Our target is a PPM-type phosphatase domain-containing protein from Jeotgalibacillus.

Here is its sequence, possibly a single domain: MKKGIKLDILRIPTDFGTVVVYTDGFTDKGSKGKVFAELNGFSAFAVGHHRKRTIIRAITQLHQKLSLSQDFSQ

And here is our starting minibinder, 85 residues long: MKKFKLSIKKSADGNTRTFELIYGNKTVTGTLVKDSRPGVYNGYVRVDNGPIRRFKVFIDKDEDDDDDLIFIAIPAIALLALLLQ

Here is the predicted structure of the unmutated complex.
Amino acid sequence: MKKGIKLDILRIPTDFGTVVVYTDGFTDKGSKGKVFAELNGFSAFAVGHHRKRTIIRAITQLHQKLSLSQDFSQ
Amino acid sequence: MKKFKLSIKKSADGNTRTFELIYGNKTVTGTLVKDSRPGVYNGYVRVDNGPIRRFKVFIDKDEDDDDDLIFIAIPAIALLALLLQ
Repeated sequence: MKKGIKLDILRIPTDFGTVVVYTDGFTDKGSKGKVFAELNGFSAFAVGHHRKRTIIRAITQLHQKLSLSQDFSQ
Repeated sequence: MKKFKLSIKKSADGNTRTFELIYGNKTVTGTLVKDSRPGVYNGYVRVDNGPIRRFKVFIDKDEDDDDDLIFIAIPAIALLALLLQ
């Protein structure tokens, strides 16, 4: 039995850097998958069974890390 | 826990998407317009009544349907706009 892996890369260039999102898994409906999101040396990781929802979670976690880093830098 | 509510509307011709993200007490609004180049979108984003920021989205093509990737890009752009404020 062969499983397909769909790997997607999304780049969002900004004045602050490029946000990159990688996905792995989500081969079948309800299948487990992983998402990495990164920006400026920060990254976030999420695991889930719904591709779009898991991506949003990873990006939200990345935002939270960046926000906390800015607070500590001040 | 912060409130998170995302809405995205697609124009009748499919070339324009408008979006609104409510995140905590902030509202992020914006627009993406499909460029003539494949996989390229031009947009702007605004937090509350603050200044408009322009950006470009480049989507790696491995399928003809951009909707899934744009659905991912919009929350990323909106949250980044909150960070850059």

Every structure and binding outcome we discuss is a computational prediction, and none has been measured.

We begin with I59L, in the binder's fifth strand, where the isoleucine just grazes target L10. Against the target, I59L makes for an essentially unchanged binder in the prediction. Leucine grazes L10 too, so the shape of this marginal side chain seems to matter little. The starting design remains the reference, meaning our best design so far, on which each mutant is built.

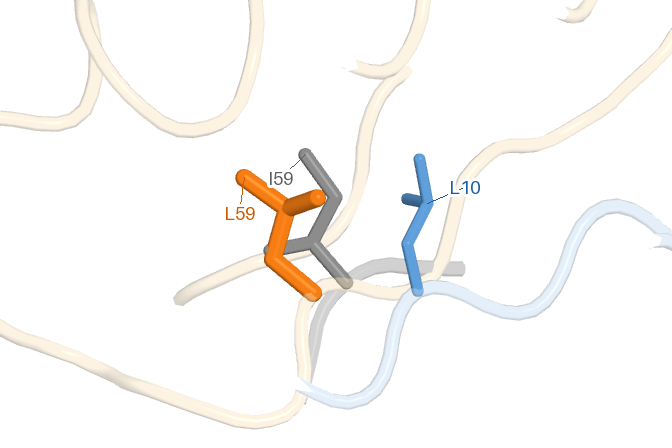
I59L beside target L10, with the old side chain gray, the new one orange and target residues blue. Each close-up shows one of several predicted models, with close polar atoms joined by dashes; the text counts only contacts that most of the models share.

L80Y changes a leucine in the binder's helix that rests on target T14 and V19. Per the model, it probably leaves recognition of the target intact. The tyrosine reaches target V19, L39, H63 and L66, but binder I72 and L79 give up some contacts. Gains and losses may cancel, and we keep the leucine.

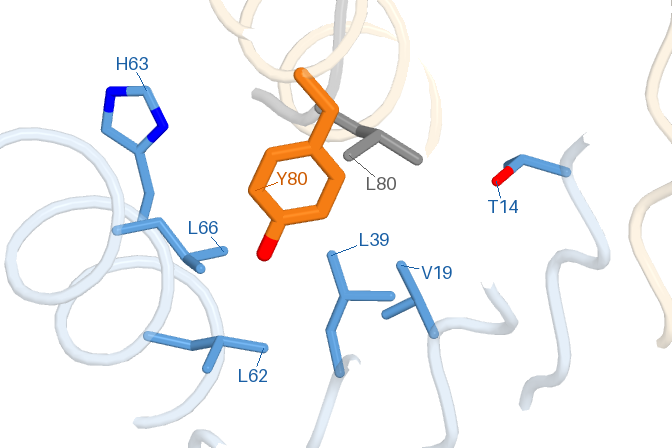
L80Y among target T14, V19, L39, H63 and L66.

I8V trims a residue in the binder's first strand that has no lasting contact with the target. With I8V, the predicted affinity rises sharply. Valine makes no lasting contact either, but binder F55 now meets target I12 and T14, and binder E63 meets target K6. The effect looks indirect, perhaps through the way the binder's fold settles. This mutant becomes the reference.

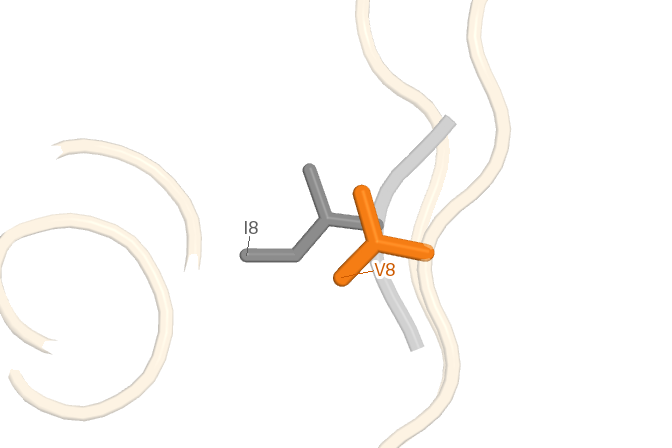
I8V, with no target residue close enough to draw.

Near the end of the binder's helix, L84Y replaces a leucine lying against target F16 and F72. It yields a far looser binder in the model. No reliable bound arrangement emerges, so we can only infer that this aromatic patch takes poorly to tyrosine's bulk or its hydroxyl.

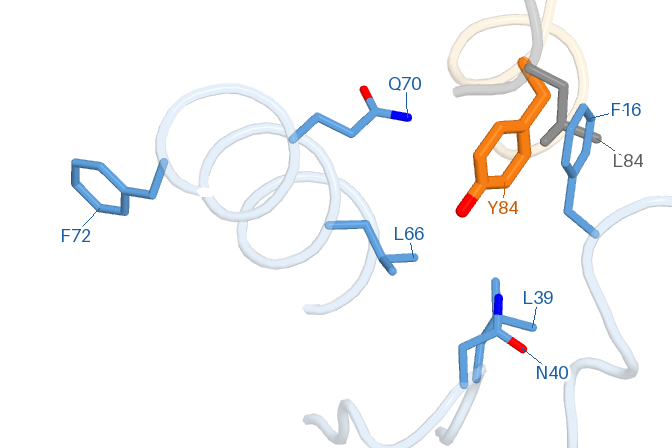
L84Y near target F16, L39, L66 and F72.

Now take L80E. In the reference, this binder leucine touches target V19. The change is predicted to be highly detrimental to binding. The complex cannot be modelled with confidence, plausibly because a carboxylate pays heavily to leave water for a nonpolar surface.

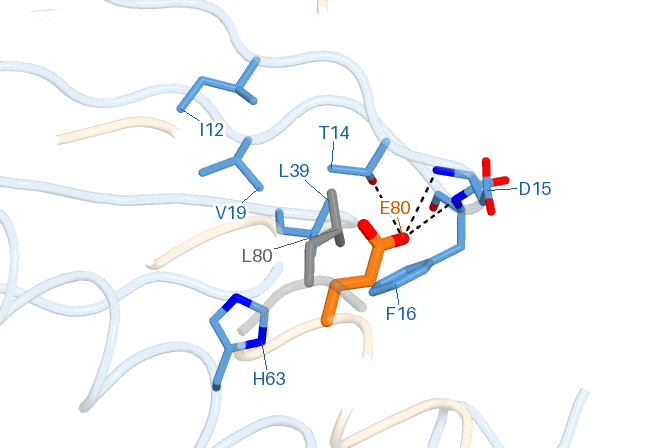
L80E with target I12, T14, F16, V19 and L39.

F58I sits in the binder's fifth strand. The phenylalanine lies against target R11 and P13, and its backbone hydrogen-bonds to that of R11. F58I makes for a much worse predicted binder, with no dependable placement on the target. Isoleucine can form the same backbone bond in principle, so the likelier loss is the ring's broad packing surface.

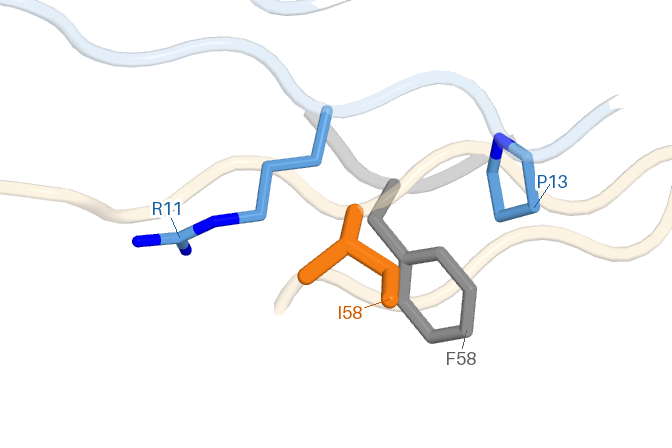
F58I beside target R11 and P13.

E63D shortens a binder loop residue that forms salt bridges with target K6 and R51. Per the model, it probably impairs recognition severely. The aspartate holds no steady contact, and binder F55 leaves target I12 and T14, although binder A73 gains target L10. The charge is the same, so reach appears to matter in this version of the binder.

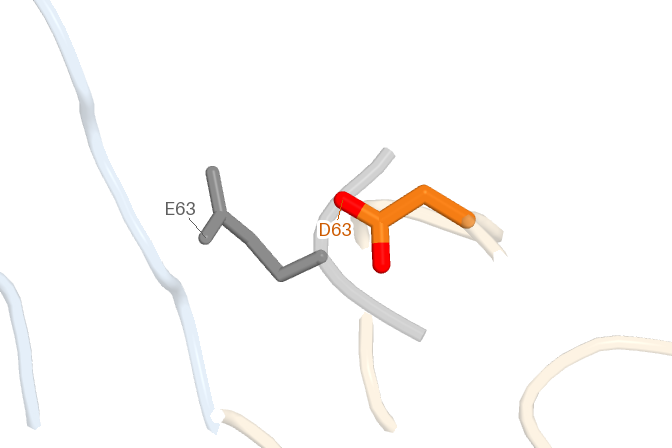
E63D, with the old binder laid onto the new pose and no target residue close enough to draw.

A73L enlarges an alanine in the binder's helix that brushes target L10. With A73L, the computed affinity falls steeply. We get no trustworthy complex to inspect, but there may simply be too little room here for leucine.

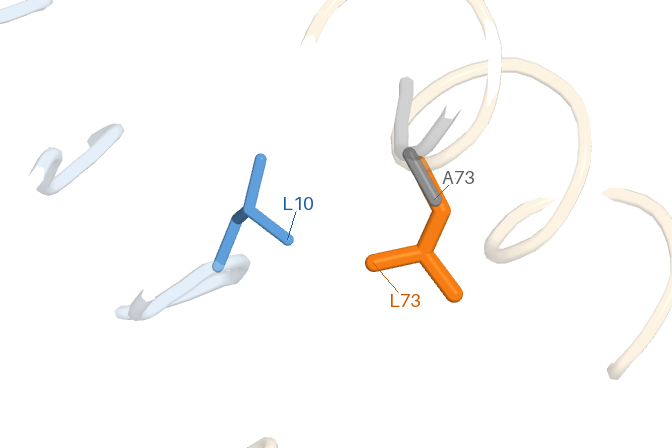
A73L next to target L10.

P75F replaces a proline within the binder's helix that only skims target I56. It yields a much tighter binder in the model. The phenylalanine settles against target I56 and I59. Elsewhere, binder M1 gains target T60 and Q64 and binder I72 gains target K52, while binder Y23 and F55 lose contacts. The ring probably covers the nonpolar face of the target's helix better, and removing proline may also steady the binder's own helix by restoring a backbone hydrogen-bond donor. We cannot separate these effects. The reference is now I8V+P75F.

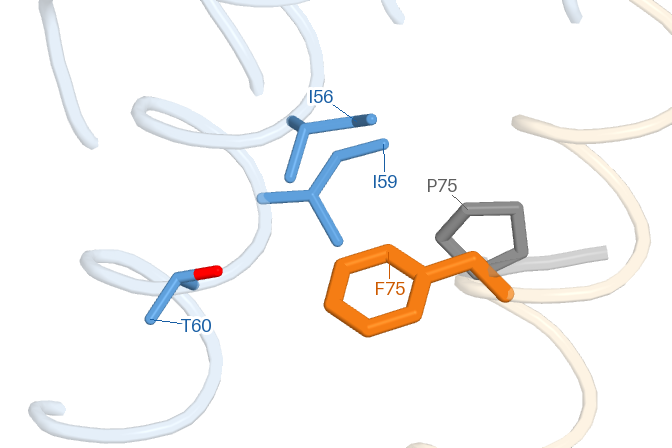
P75F with target I56, I59 and T60.

One turn earlier in the binder's helix, I72D changes an isoleucine that leans on target K52 and I55. It is predicted to be very detrimental to binding. The aspartate still touches I55 and forms a salt bridge with target R51, but the binder shifts. Its L79 and L80 gain contacts, while its M1 leaves target T60 and Q64 and its V57 leaves target I12. A salt bridge apparently cannot replace the nonpolar bulk here.

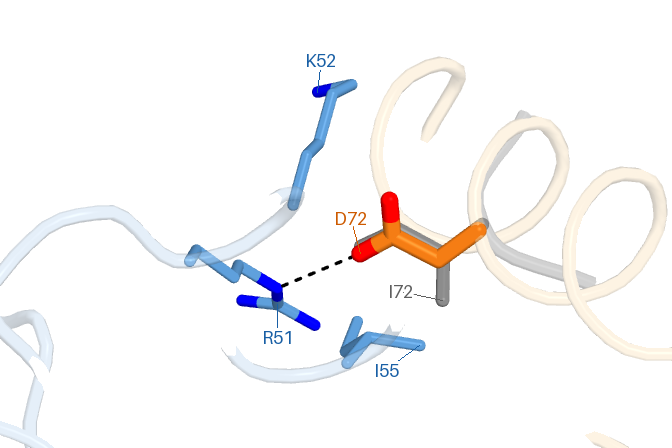
I72D near target R51, K52 and I55, with the old binder laid onto the new pose.

S36K falls in a binder loop, at a serine with no persistent target contact. It makes for a binder predicted to be about as good as the reference. Lysine finds no partner either, which presumably explains why the added charge does so little.

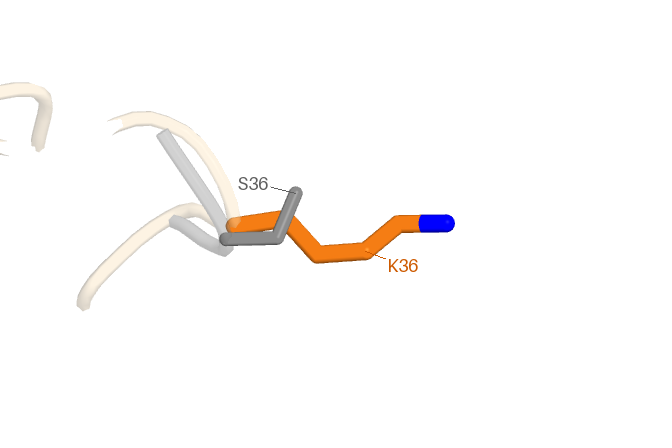
S36K, with no target residue near enough to show.

M1A shortens the binder's first residue, which lies against target T60, H63 and Q64. Per the model, it probably leaves recognition intact. Alanine keeps none of those contacts, suggesting that they contribute little.

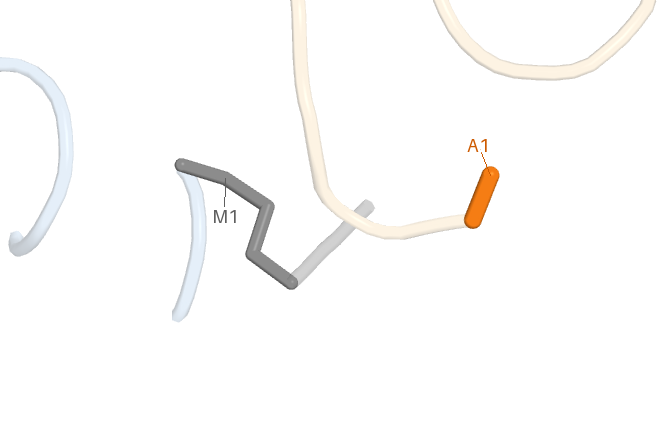
M1A, with the old binder overlaid on the new pose and no target residue near enough to show.

I59T puts a polar side chain in the binder's fifth strand, where isoleucine lightly touches target I9 and L10. With I59T, the predicted affinity stays about where it was. Threonine touches both just as lightly, and as with leucine, the position seems too peripheral to matter much.

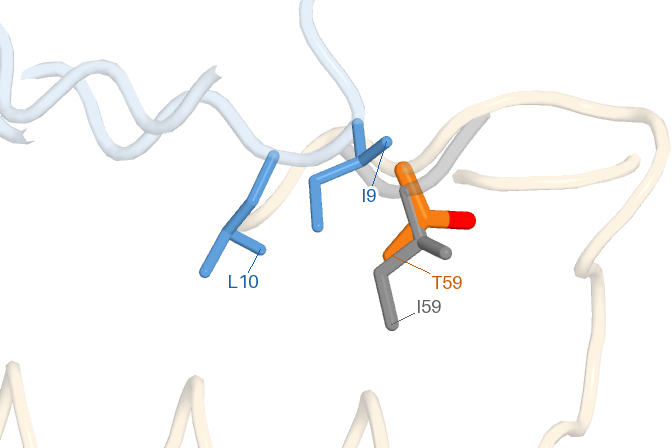
I59T beside target I9 and L10.

M1T returns us to the binder methionine on target T60, H63 and Q64. It yields a binder modelled as roughly equivalent to the reference. Threonine, like alanine, holds no lasting contact, which supports the idea that the methionine side chain is dispensable.

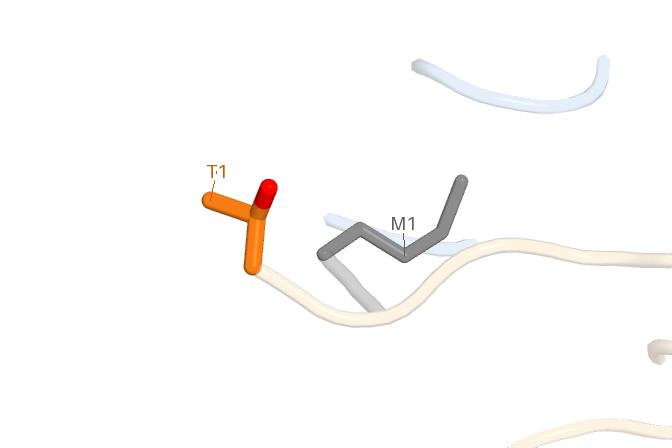
M1T, with the old binder overlaid on the new pose and no target residue close enough to draw.

L80K changes the binder leucine that, in the current reference, rests on target T14. It is predicted to be strongly detrimental to binding. Lysine hydrogen-bonds to the backbone of target F16 and touches F16, G17 and L39, but binder M1 loses target T60 and binder F71 loses target I56. Since tyrosine is tolerated here while glutamate and lysine both fare badly, the likely problem is burying a charge of either sign.

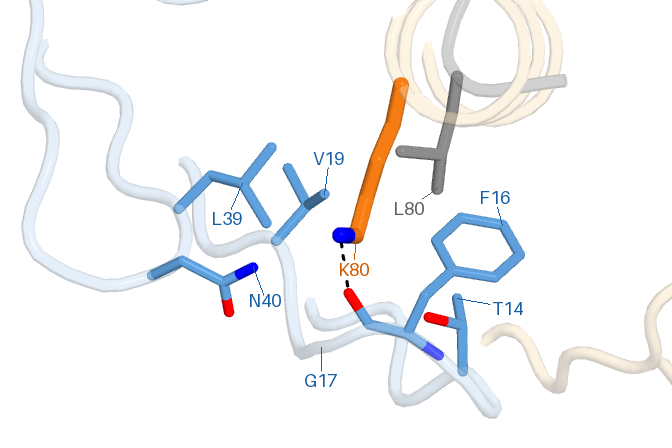
L80K among target T14, F16, G17, V19 and L39.

K56R is in the binder's fifth strand, where lysine skims target R11, I12 and P13. It makes for an essentially unchanged binder in the prediction. Arginine keeps both the positive charge and the faint contacts, so the target probably sees little difference.

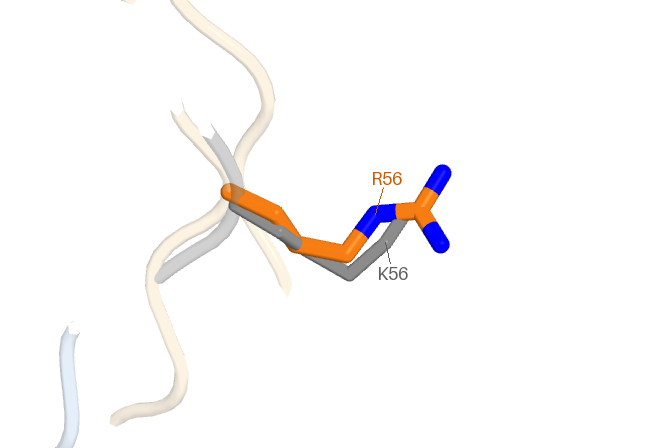
K56R, with no target residue close enough to draw.

K56L replaces that same binder lysine at the edge of target R11, I12 and P13. Per the model, it probably enhances recognition. Leucine itself still only skims those residues, but binder F4, Y23 and F55 pick up target I56, H63 and I12, respectively, while binder M1, A73 and L80 shed contacts. Given the arginine result, removing a positive charge near target R11 may help, as may a more nonpolar strand surface. The reference becomes I8V+K56L+P75F.

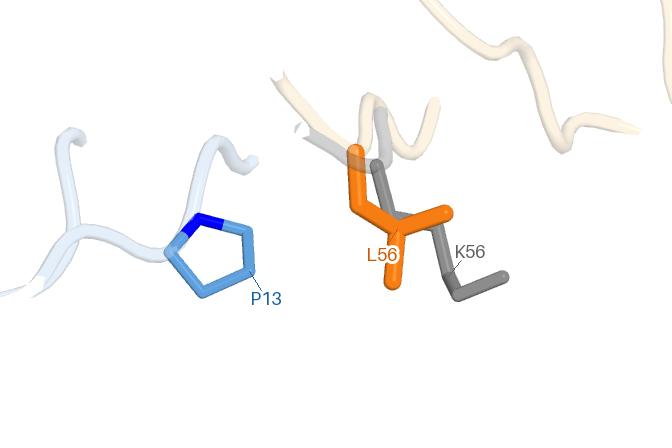
K56L near target P13.

F4I changes a binder loop residue whose ring lies on target I56. With F4I, the expected affinity holds roughly level. Isoleucine has no stable contact, and binder M1 lets go of target T60, so again the binder's N-terminal contacts appear to count for little.

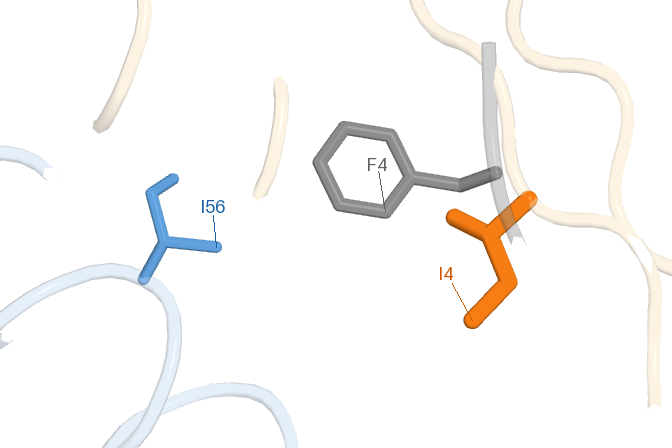
F4I beside target I56.

Now consider E63D on this reference, where the binder's glutamate forms a salt bridge with target R51 alone. It yields a binder predicted to be about equivalent, and we keep the glutamate. Aspartate only just reaches R51; binder L83 gains target Q70, and both it and binder L84 lose target F72. Why is the same change so costly in the earlier background? Perhaps because the glutamate there also engages target K6, and so has more to lose.

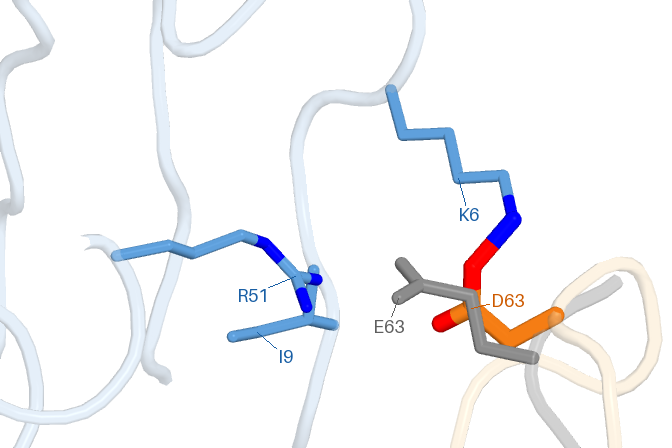
E63D with target K6, I9 and R51.

Our best design overall is therefore I8V+K56L+P75F. It is predicted to bind far better than the start, and its interface is modelled with confidence.

Here is its sequence: MKKFKLSVKKSADGNTRTFELIYGNKTVTGTLVKDSRPGVYNGYVRVDNGPIRRFLVFIDKDEDDDDDLIFIAIFAIALLALLLQ

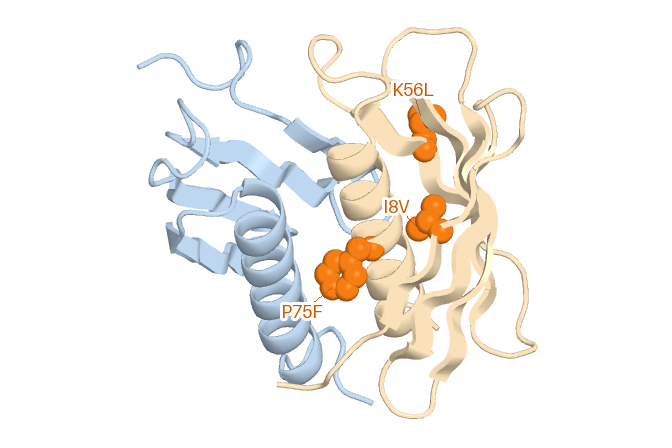
The whole final complex, with the target pale blue, the binder pale orange and the side chains changed by I8V+K56L+P75F as orange spheres.

So what does this target want from a binder? The predictions favor a helix with a broad nonpolar face. Binder F71, I72 and F75 cover the target's helix around K52, I55, I56 and I59, with phenylalanine much preferred to proline at 75. Further along, binder I77 and L80 meet target I12, L80 also meets V19, and binder L83 and L84 share the patch formed by target F16, L66 and F72.

Beside that helix, they favor a strand running along the target. Binder F58 and D60 make backbone hydrogen bonds to target R11 and I9, the ring of F58 covers target P13, and binder F55 and V57 lie on target I12. Acidic side chains suit the basic edge of the site, where binder E63 pairs with target R51 and binder D68 with target K52. Glutamate is the safer choice at 63, since tolerance of aspartate depends on the background. Valine at binder position 8 and leucine at 56 are favored too, apparently for indirect reasons, while binder positions 1, 4, 36 and 59 tolerate the changes tried.

What the predictions tell us to avoid in the binder is aspartate at 72, a charge of either sign at 80, leucine in place of the small alanine at 73, tyrosine at 84, and trading the ring at 58 for isoleucine.